Target: bacterial PhnB protein

Target sequence: MSNDSTESAAGTGGTGGTDSTRTGIAPWLAVSDGQAAVDFYRAAFGAVELYRLDGEDGRPVVAQLAVDGAAFWIQDDPENSPTASMPHGSGGPVRMILTVADPDRLFGQAVAAGATTIAEVHEDHGWRVGRVADPSGHHWEISRQTGSDA

Starting binder: GVRLRLHIKDKEVQRDMTSLIVKTIMSFEQMDSGENVSIEKVAENAVKSLDKIKEKYGKDPREDMIENLDRLAKASPKAKEFFGGVKKKVEESL

Folding the sequences together gives this model.
């Protein structure tokens, strides 16, 4: 027994047998090169591999990565990555918002790892925010709420 | 983390098989995080999906699926119980 089981909020509703599904959202990103993308997310965001599914050549076809426990999937699918499908680095219709403790540091790490600057880190309506395009062309907004100034 | 070399002999079914494998991993992750997930229900859905792949392409993917489930089952004792349970149902559907 490895769990501390001292708090189970005993709900008085329900009699059991109810669906325990928890609603979640996780990105699935088409990337231009699976190995390069794994390397980038590890260097830029400190991502860890939860699952890595390789083809016969040993290169990743699909991977599940986590940044500080927040999971997302990537697929080696260059034809559908923003770099191939969206000219001039426009990033496509979806922007990832990555909320972190130190956006300046993580922004610098991402650029050093090969991201392109879209917007330098700056103050915006109580947020410290920057935006990068990763090597596959996906846009990441790297941010933290800073509105604690009284 | 878990690194798996996919075992899919026929490239034509690869996309659908990879999708099924990912969905099975997602079900394991739900169970491992403490959600109430029925291995029997997951296995029944996997068999139905394999039936659909066989109907769509005229090729039976069950042996490939069994091999991938065996590989996934090696990752941990919990993975062995979960993916082994799914494998048993797929074997029974042969």
């Amino acid at each position: 027994m490895s769990n501390d089981s001292t708090e189970s909020a005993a709900g008085t509703g329900g009699t059991g047998g109810t669906d325990s599904t928890r609603t979640g959202i996780a990105p699935w990103l088409a990337v231009s090169d699976g190995q390069a993308a794994v390397d980038f997310y590890r260097a830029a965001f400190g991502a860890v591999e939860l699952y890595r599914l390789d083809g016969e050549d040993g290169r990743p076809v699909v991977a599940q990565l986590a940044v500080d426990g927040a999971a997302f999937w990537i697929q080696d699918d260059p034809e559908n990555s923003p770099t191939a499908s969206m000219p001039h680095g426009s990033g496509g219709p979806v922007r990832m918002i990555l909320t972190v403790a130190d956006p300046d540091r993580l922004f610098g790490q991402a650029v050093a790892a090969g991201a392109t600057t879209i917007a330098e880190v700056h103050e915006d309506h109580g947020w410290r925010v920057g935006r990068v395009a990763d090597p596959s062309g996906h846009h990441w907004e790297i941010s933290r709420q800073t509105g604690s100034d009284a | 983390g878990v690194r798996l070399r996919l075992h899919i002999k026929d490239k034509e079914v690869q996309r659908d098989m990879t999708s099924l494998i990912v969905k099975t991993i997602m079900s394991f992750e739900q169970m491992d995080s403490g959600e109430n997930v029925s291995i029997e229900k997951v296995a029944e859905n996997a068999v139905k999906s394999l039936d659909k792949i066989k109907e769509k392409y005229g090729k039976d993917p069950r042996e490939d699926m069994i091999e991938n489930l065996d590989r996934l089952a090696k990752a941990s004792p919990k993975a062995k119980e979960f993916f082994g349970g799914v494998k048993k149902k797929v074997e029974e559907s042969l």

The structures and binding effects described here, however plausible, are computed rather than measured.

## Round 1

Mutating the binder's arginine 3 to threonine and glutamate 35 to histidine is expected to hurt, so the starting binder remains the working design. In the first strand, Thr3 touches target Glu49 and Arg52 but lacks Arg3's salt bridge to target Asp54, which binder Arg5 takes over. His35, in a loop, rests on target Asp19 and Arg22. The binder shifts, and its Val2 loses backbone hydrogen bonds to target Leu50 and Arg52, a plausible cost.

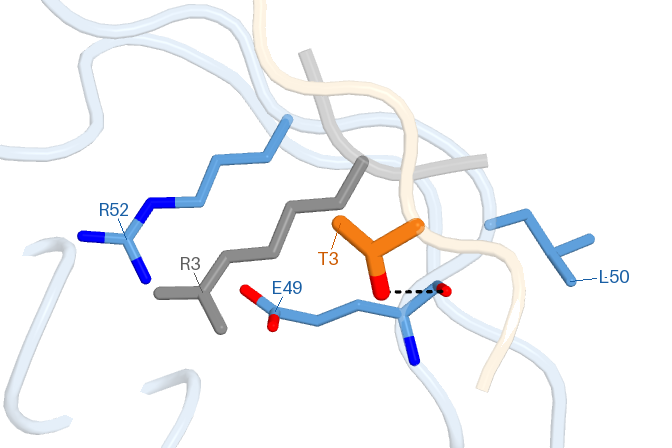
Arginine 3 to threonine near target Glu49, Leu50 and Arg52, with the old side chain in gray overlaid on the new pose, the new one in orange and target residues in blue. These views use one predicted model apiece and draw its polar contacts as dashes; some don't hold up in repeat predictions, and the text doesn't count them.

## Round 2

Binder leucine 4 to tyrosine with arginine 5 to lysine is predicted to be strongly deleterious and is dropped. In the working design, Leu4 lies against target Leu53, while Arg5 hydrogen-bonds to the backbone of target Gly55 and Glu56. Tyrosine may be too bulky, and lysine may not reproduce arginine's bonds, but the variant cannot be placed reliably enough to tell.

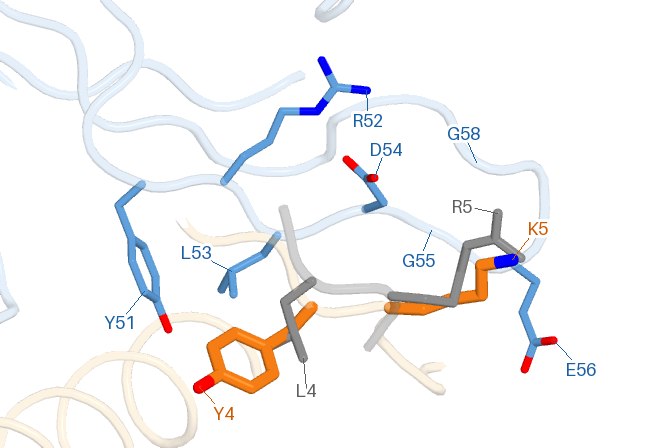
Leucine 4 to tyrosine and arginine 5 to lysine, beside target Tyr51 through Glu56.

## Round 3

The binder's glycine 1 goes to serine and lysine 11 to aspartate, with a neutral predicted effect. Position 1 only grazes target Glu49 and Leu50 either way, and position 11, in the first helix, makes no lasting contact with either charge. Neither mutation is kept.

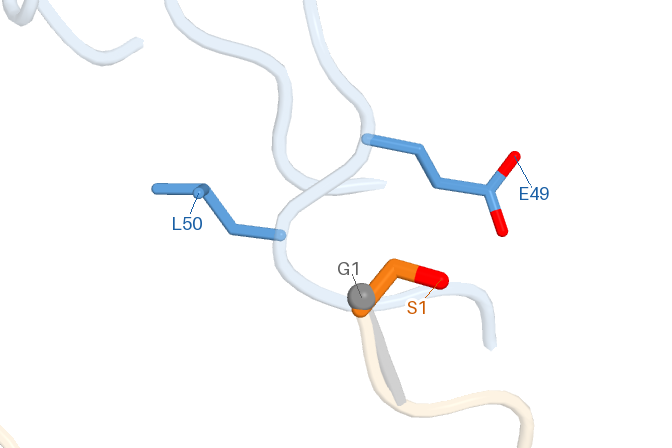
Glycine 1 to serine, with target Glu49 and Leu50.

## Round 4

Phenylalanine 28 to tyrosine and glutamate 29 to glutamine, both in the binder's first helix, are together expected to help and enter the working design. Tyr28 brushes target Tyr51 just as phenylalanine does. Gln29, like glutamate, sits against that tyrosine and hydrogen-bonds to target Gln64. A neutral amide may be easier to bury here than a charge, but the unchanged contacts do not explain the gain or assign it to either mutation.

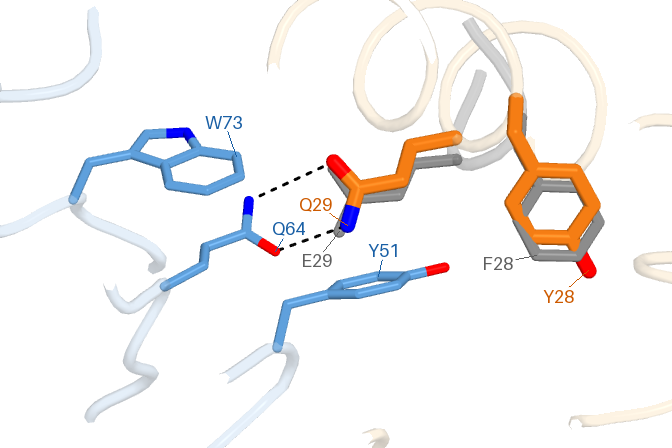
Phenylalanine 28 to tyrosine and glutamate 29 to glutamine, with target Tyr51, Gln64 and Trp73.

## Round 5

Changing binder valine 22 to tryptophan and asparagine 36 to serine is expected to hurt badly, and the working design stands. Val22, on the first helix, nestles against target Trp28 and Trp73, where a large indole may not fit. Loop residue Asn36 only skims target Thr18, making crowding at 22 the likelier cause, though no dependable bound structure emerges to show it.

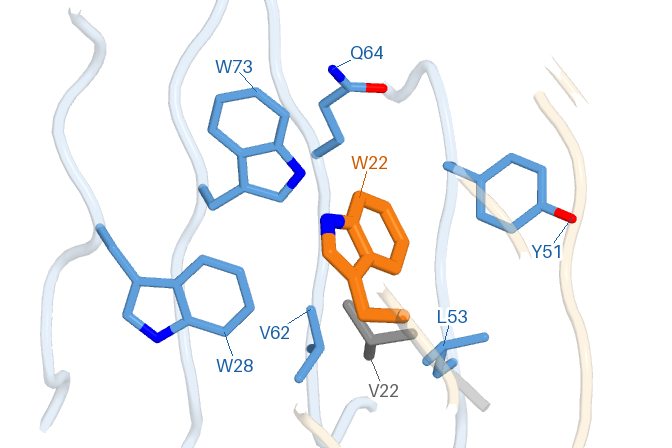
Valine 22 to tryptophan among target residues including Trp28, Val62 and Trp73.

## Round 6

This round takes binder leucine 6 to phenylalanine and glutamate 35 to arginine, a pair predicted to be highly deleterious and not retained. Leu6 packs against target Leu53 and pairs with the backbone of target Asp54, whereas Phe6 hardly reaches either. Arg35 puts its positive charge beside target Arg22. The binder moves, and its Arg5 loses its bonds to target Gly55 and Glu56. Poorer strand fit and repulsion could both contribute.

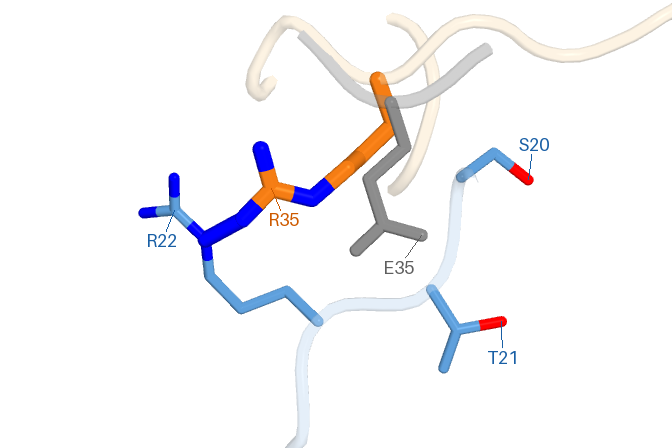
Glutamate 35 to arginine near target Ser20, Thr21 and Arg22, with the old binder overlaid on the new pose.

## Round 7

Binder arginine 3 to phenylalanine, combined with glutamine 30 to valine, is expected to hurt and is set aside. Arg3 lies along target Arg52 despite their like charges, and Phe3 gives up that packing. Val30 loses only a faint contact with target Thr21. The strand appears to slip: binder Leu6 now pairs with target Arg52 in place of binder Val2, which may explain the result.

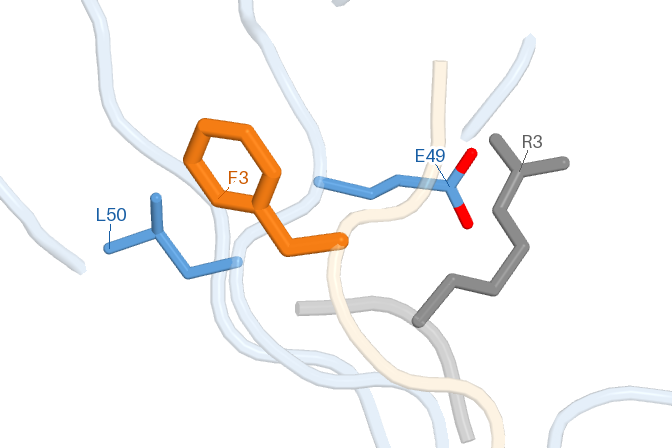
Arginine 3 to phenylalanine near target Glu49 and Leu50, with the old binder overlaid on the new pose.

## Round 8

For binder arginine 15 to phenylalanine and leucine 72 to phenylalanine, the prediction is strongly deleterious, so neither stays. Arg15, in the first helix, lightly touches target Gln75 and Asp77, while Phe15 brushes only Gln75. Phe72, in the third helix, settles against target Tyr51, and binder Ile25 leaves target Leu53. Lost charge attraction or disturbed helix packing is possible, but the contacts do not account for so large an effect.

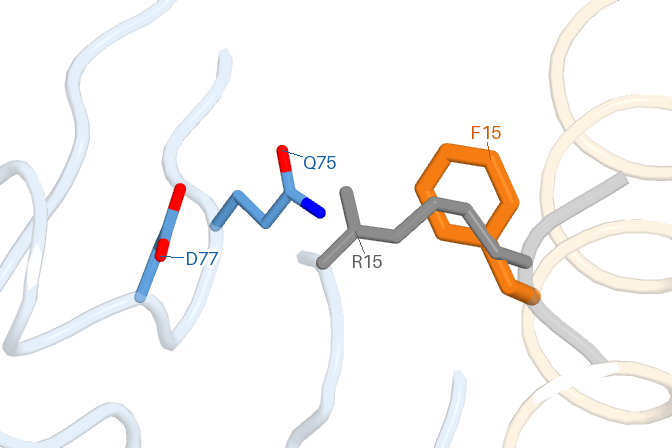
Arginine 15 to phenylalanine, with target Gln75 and Asp77.

## Round 9

Methionine 31 to tryptophan and lysine 52 to glutamate in the binder are predicted to be neutral, leaving the working design unchanged. These positions, in the first and second helices, have no persistent target contact before or after, which probably explains why added bulk and a reversed charge are tolerated.

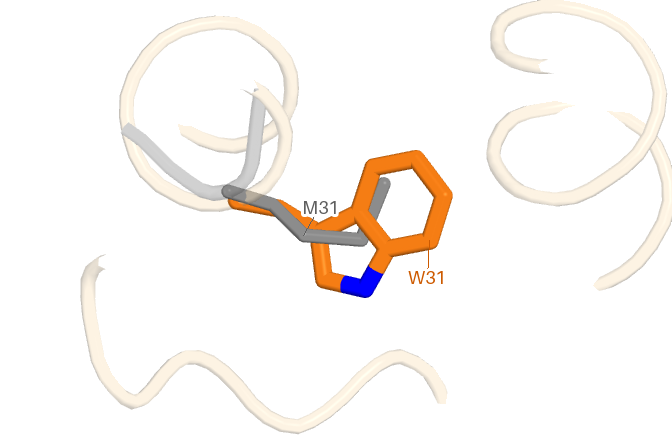
Methionine 31 to tryptophan, with the old binder overlaid on the new pose and no target residue near enough to draw.

## Round 10

Mutating binder arginine 5 to glutamate and tyrosine 28 to proline is expected to hurt greatly, and both are discarded. Glu5 trades arginine's hydrogen bonds for a negative charge close to target Asp54. Pro28 loses the light touch on target Tyr51 and, lacking a backbone NH, may distort the helix. The strand slips again, with binder Leu6 replacing Val2 opposite target Arg52.

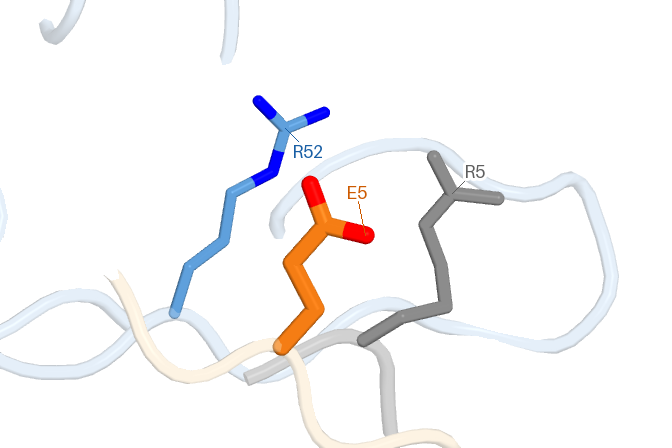
Arginine 5 to glutamate near target Arg52, with the old binder overlaid on the new pose.

## Round 11

The binder's arginine 3 becomes isoleucine and leucine 6 becomes aspartate, which is predicted to be severely deleterious. Ile3 makes only glancing contacts. Asp6 forms backbone hydrogen bonds with target Asp54 and Glu56 but no longer covers target Leu53, and in the shifted pose binder Arg5 lets go of target Gly55 and Glu56. Backbone pairing alone seems insufficient here. The working design is unchanged.

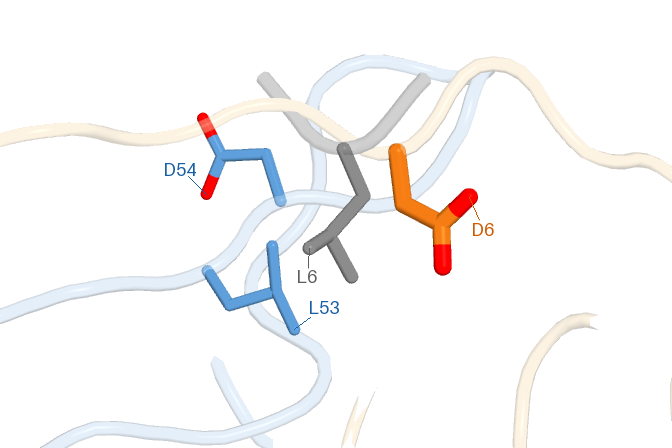
Leucine 6 to aspartate, with target Leu53 and Asp54.

## Round 12

Binder glycine 1 to aspartate plus arginine 5 to leucine is expected to hurt and is not carried forward. Position 1 stays at the fringe of the interface. Leu5 still leans on target Asp54, but its hydrocarbon side chain cannot donate hydrogen bonds to the backbone of target Gly55 and Glu56, the likely loss.

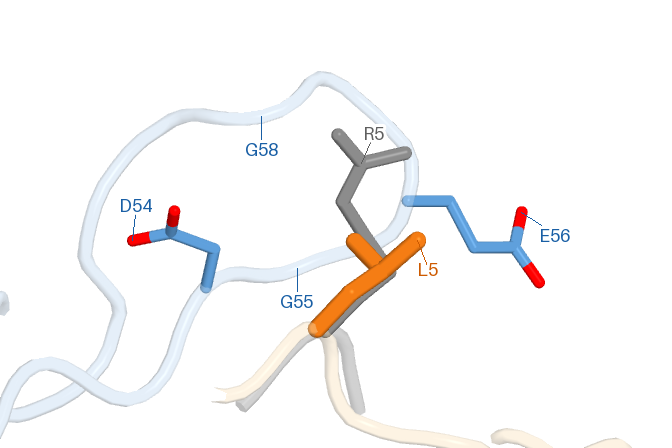
Arginine 5 to leucine, with target Asp54, Gly55, Glu56 and Gly58.

## Round 13

Changing binder leucine 4 to lysine and leucine 6 to isoleucine is predicted to be very deleterious, so both leucines stay. Each normally packs against target Leu53 while pairing with the target's backbone. Lysine would bring charge into this nonpolar patch, and isoleucine branches closer to the backbone. Without a reliable pose for the variant, these explanations remain tentative.

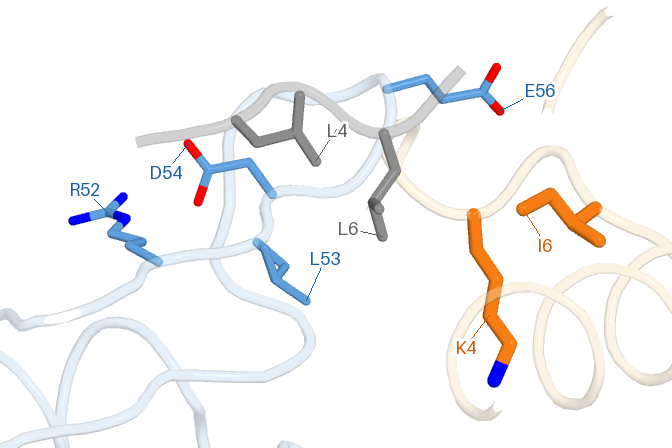
Leucine 4 to lysine and leucine 6 to isoleucine, overlaid on the earlier pose beside target Arg52, Leu53, Asp54 and Glu56.

## Round 14

Valine 13 to phenylalanine and glutamine 30 to alanine, in the binder's first helix, are predicted to be beneficial and join the working design. Neither new residue steadily touches the target, so any effect is probably indirect, perhaps through internal packing or alanine's preference for helices. Binder Leu6 gains a backbone hydrogen bond to target Glu56, and binder Lys9 and Gln14 now meet target Glu56 and Val61, respectively. Some packing is lost, including binder Ile25 on target Leu53.

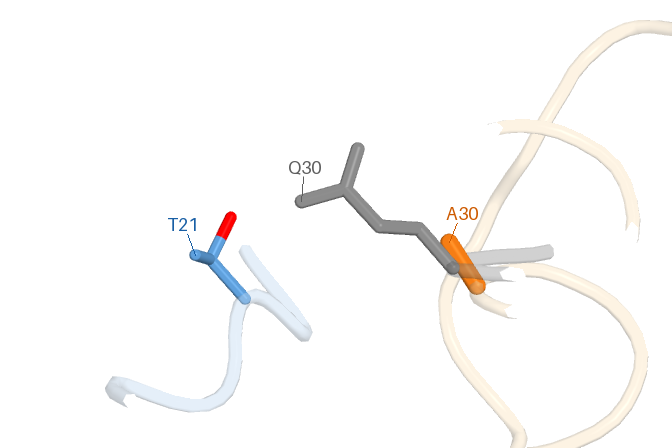
Glutamine 30 to alanine, with target Thr21.

## Round 15

Taking binder valine 22 to leucine and tyrosine 28 back to phenylalanine is expected to hurt, and neither is adopted. Leu22 keeps contact with target Trp28 and Trp73 and also reaches Val62, but binder Ile21 comes off target Leu53. Position 28 still grazes target Tyr51. The larger leucine may nudge the helix, or the missing hydroxyl may matter.

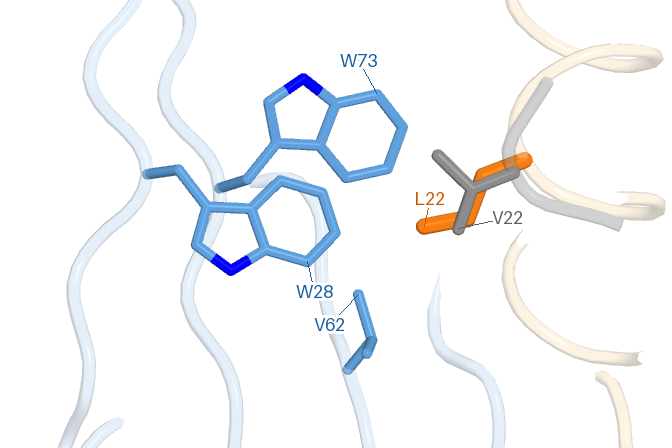
Valine 22 to leucine, with target Trp28, Val62 and Trp73.

## The final design

The best design comes from round 14 and is predicted to bind far better than the start. It carries valine 13 to phenylalanine, phenylalanine 28 to tyrosine, glutamate 29 to glutamine and glutamine 30 to alanine.

Final binder: GVRLRLHIKDKEFQRDMTSLIVKTIMSYQAMDSGENVSIEKVAENAVKSLDKIKEKYGKDPREDMIENLDRLAKASPKAKEFFGGVKKKVEESL

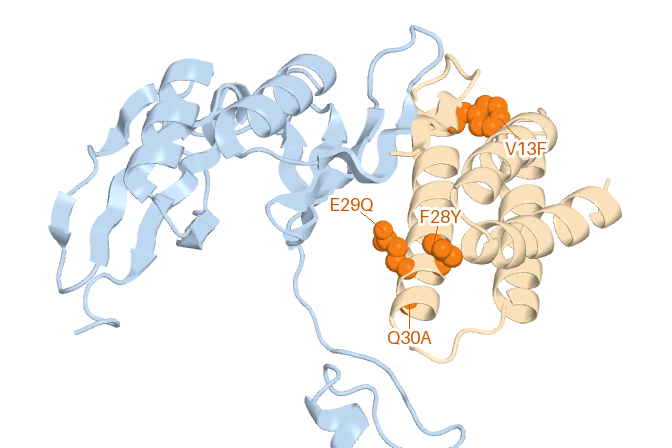
The final complex, with the target in pale blue, the binder in pale orange and side chains that differ from the start as orange spheres.

## What PhnB wants from a binder

The predictions favor a binder strand whose Val2, Leu4 and Leu6 pair with the target's backbone between Leu50 and Glu56. They prefer leucines at 4 and 6 against target Leu53, arginine at 3 beside target Arg52 and Asp54, and arginine at 5 donating hydrogen bonds to target Gly55 and Glu56.

On the first helix, they favor a compact valine at 22 against target Trp28 and Trp73, and glutamine at 29 bonding to target Gln64, tested alongside Tyr28. Binder Ile21 and Ile25, never varied, add nonpolar packing on target Leu53 and Tyr51. Binder Phe13 and Ala30 are favored as a pair despite making no steady target contact.

Judging from paired mutations, the predictions argue against aromatic or charged replacements for the strand leucines, losing either strand arginine, extra bulk at 22, proline at 28, arginine at 35 next to target Arg22, and phenylalanines at 15 and 72 together.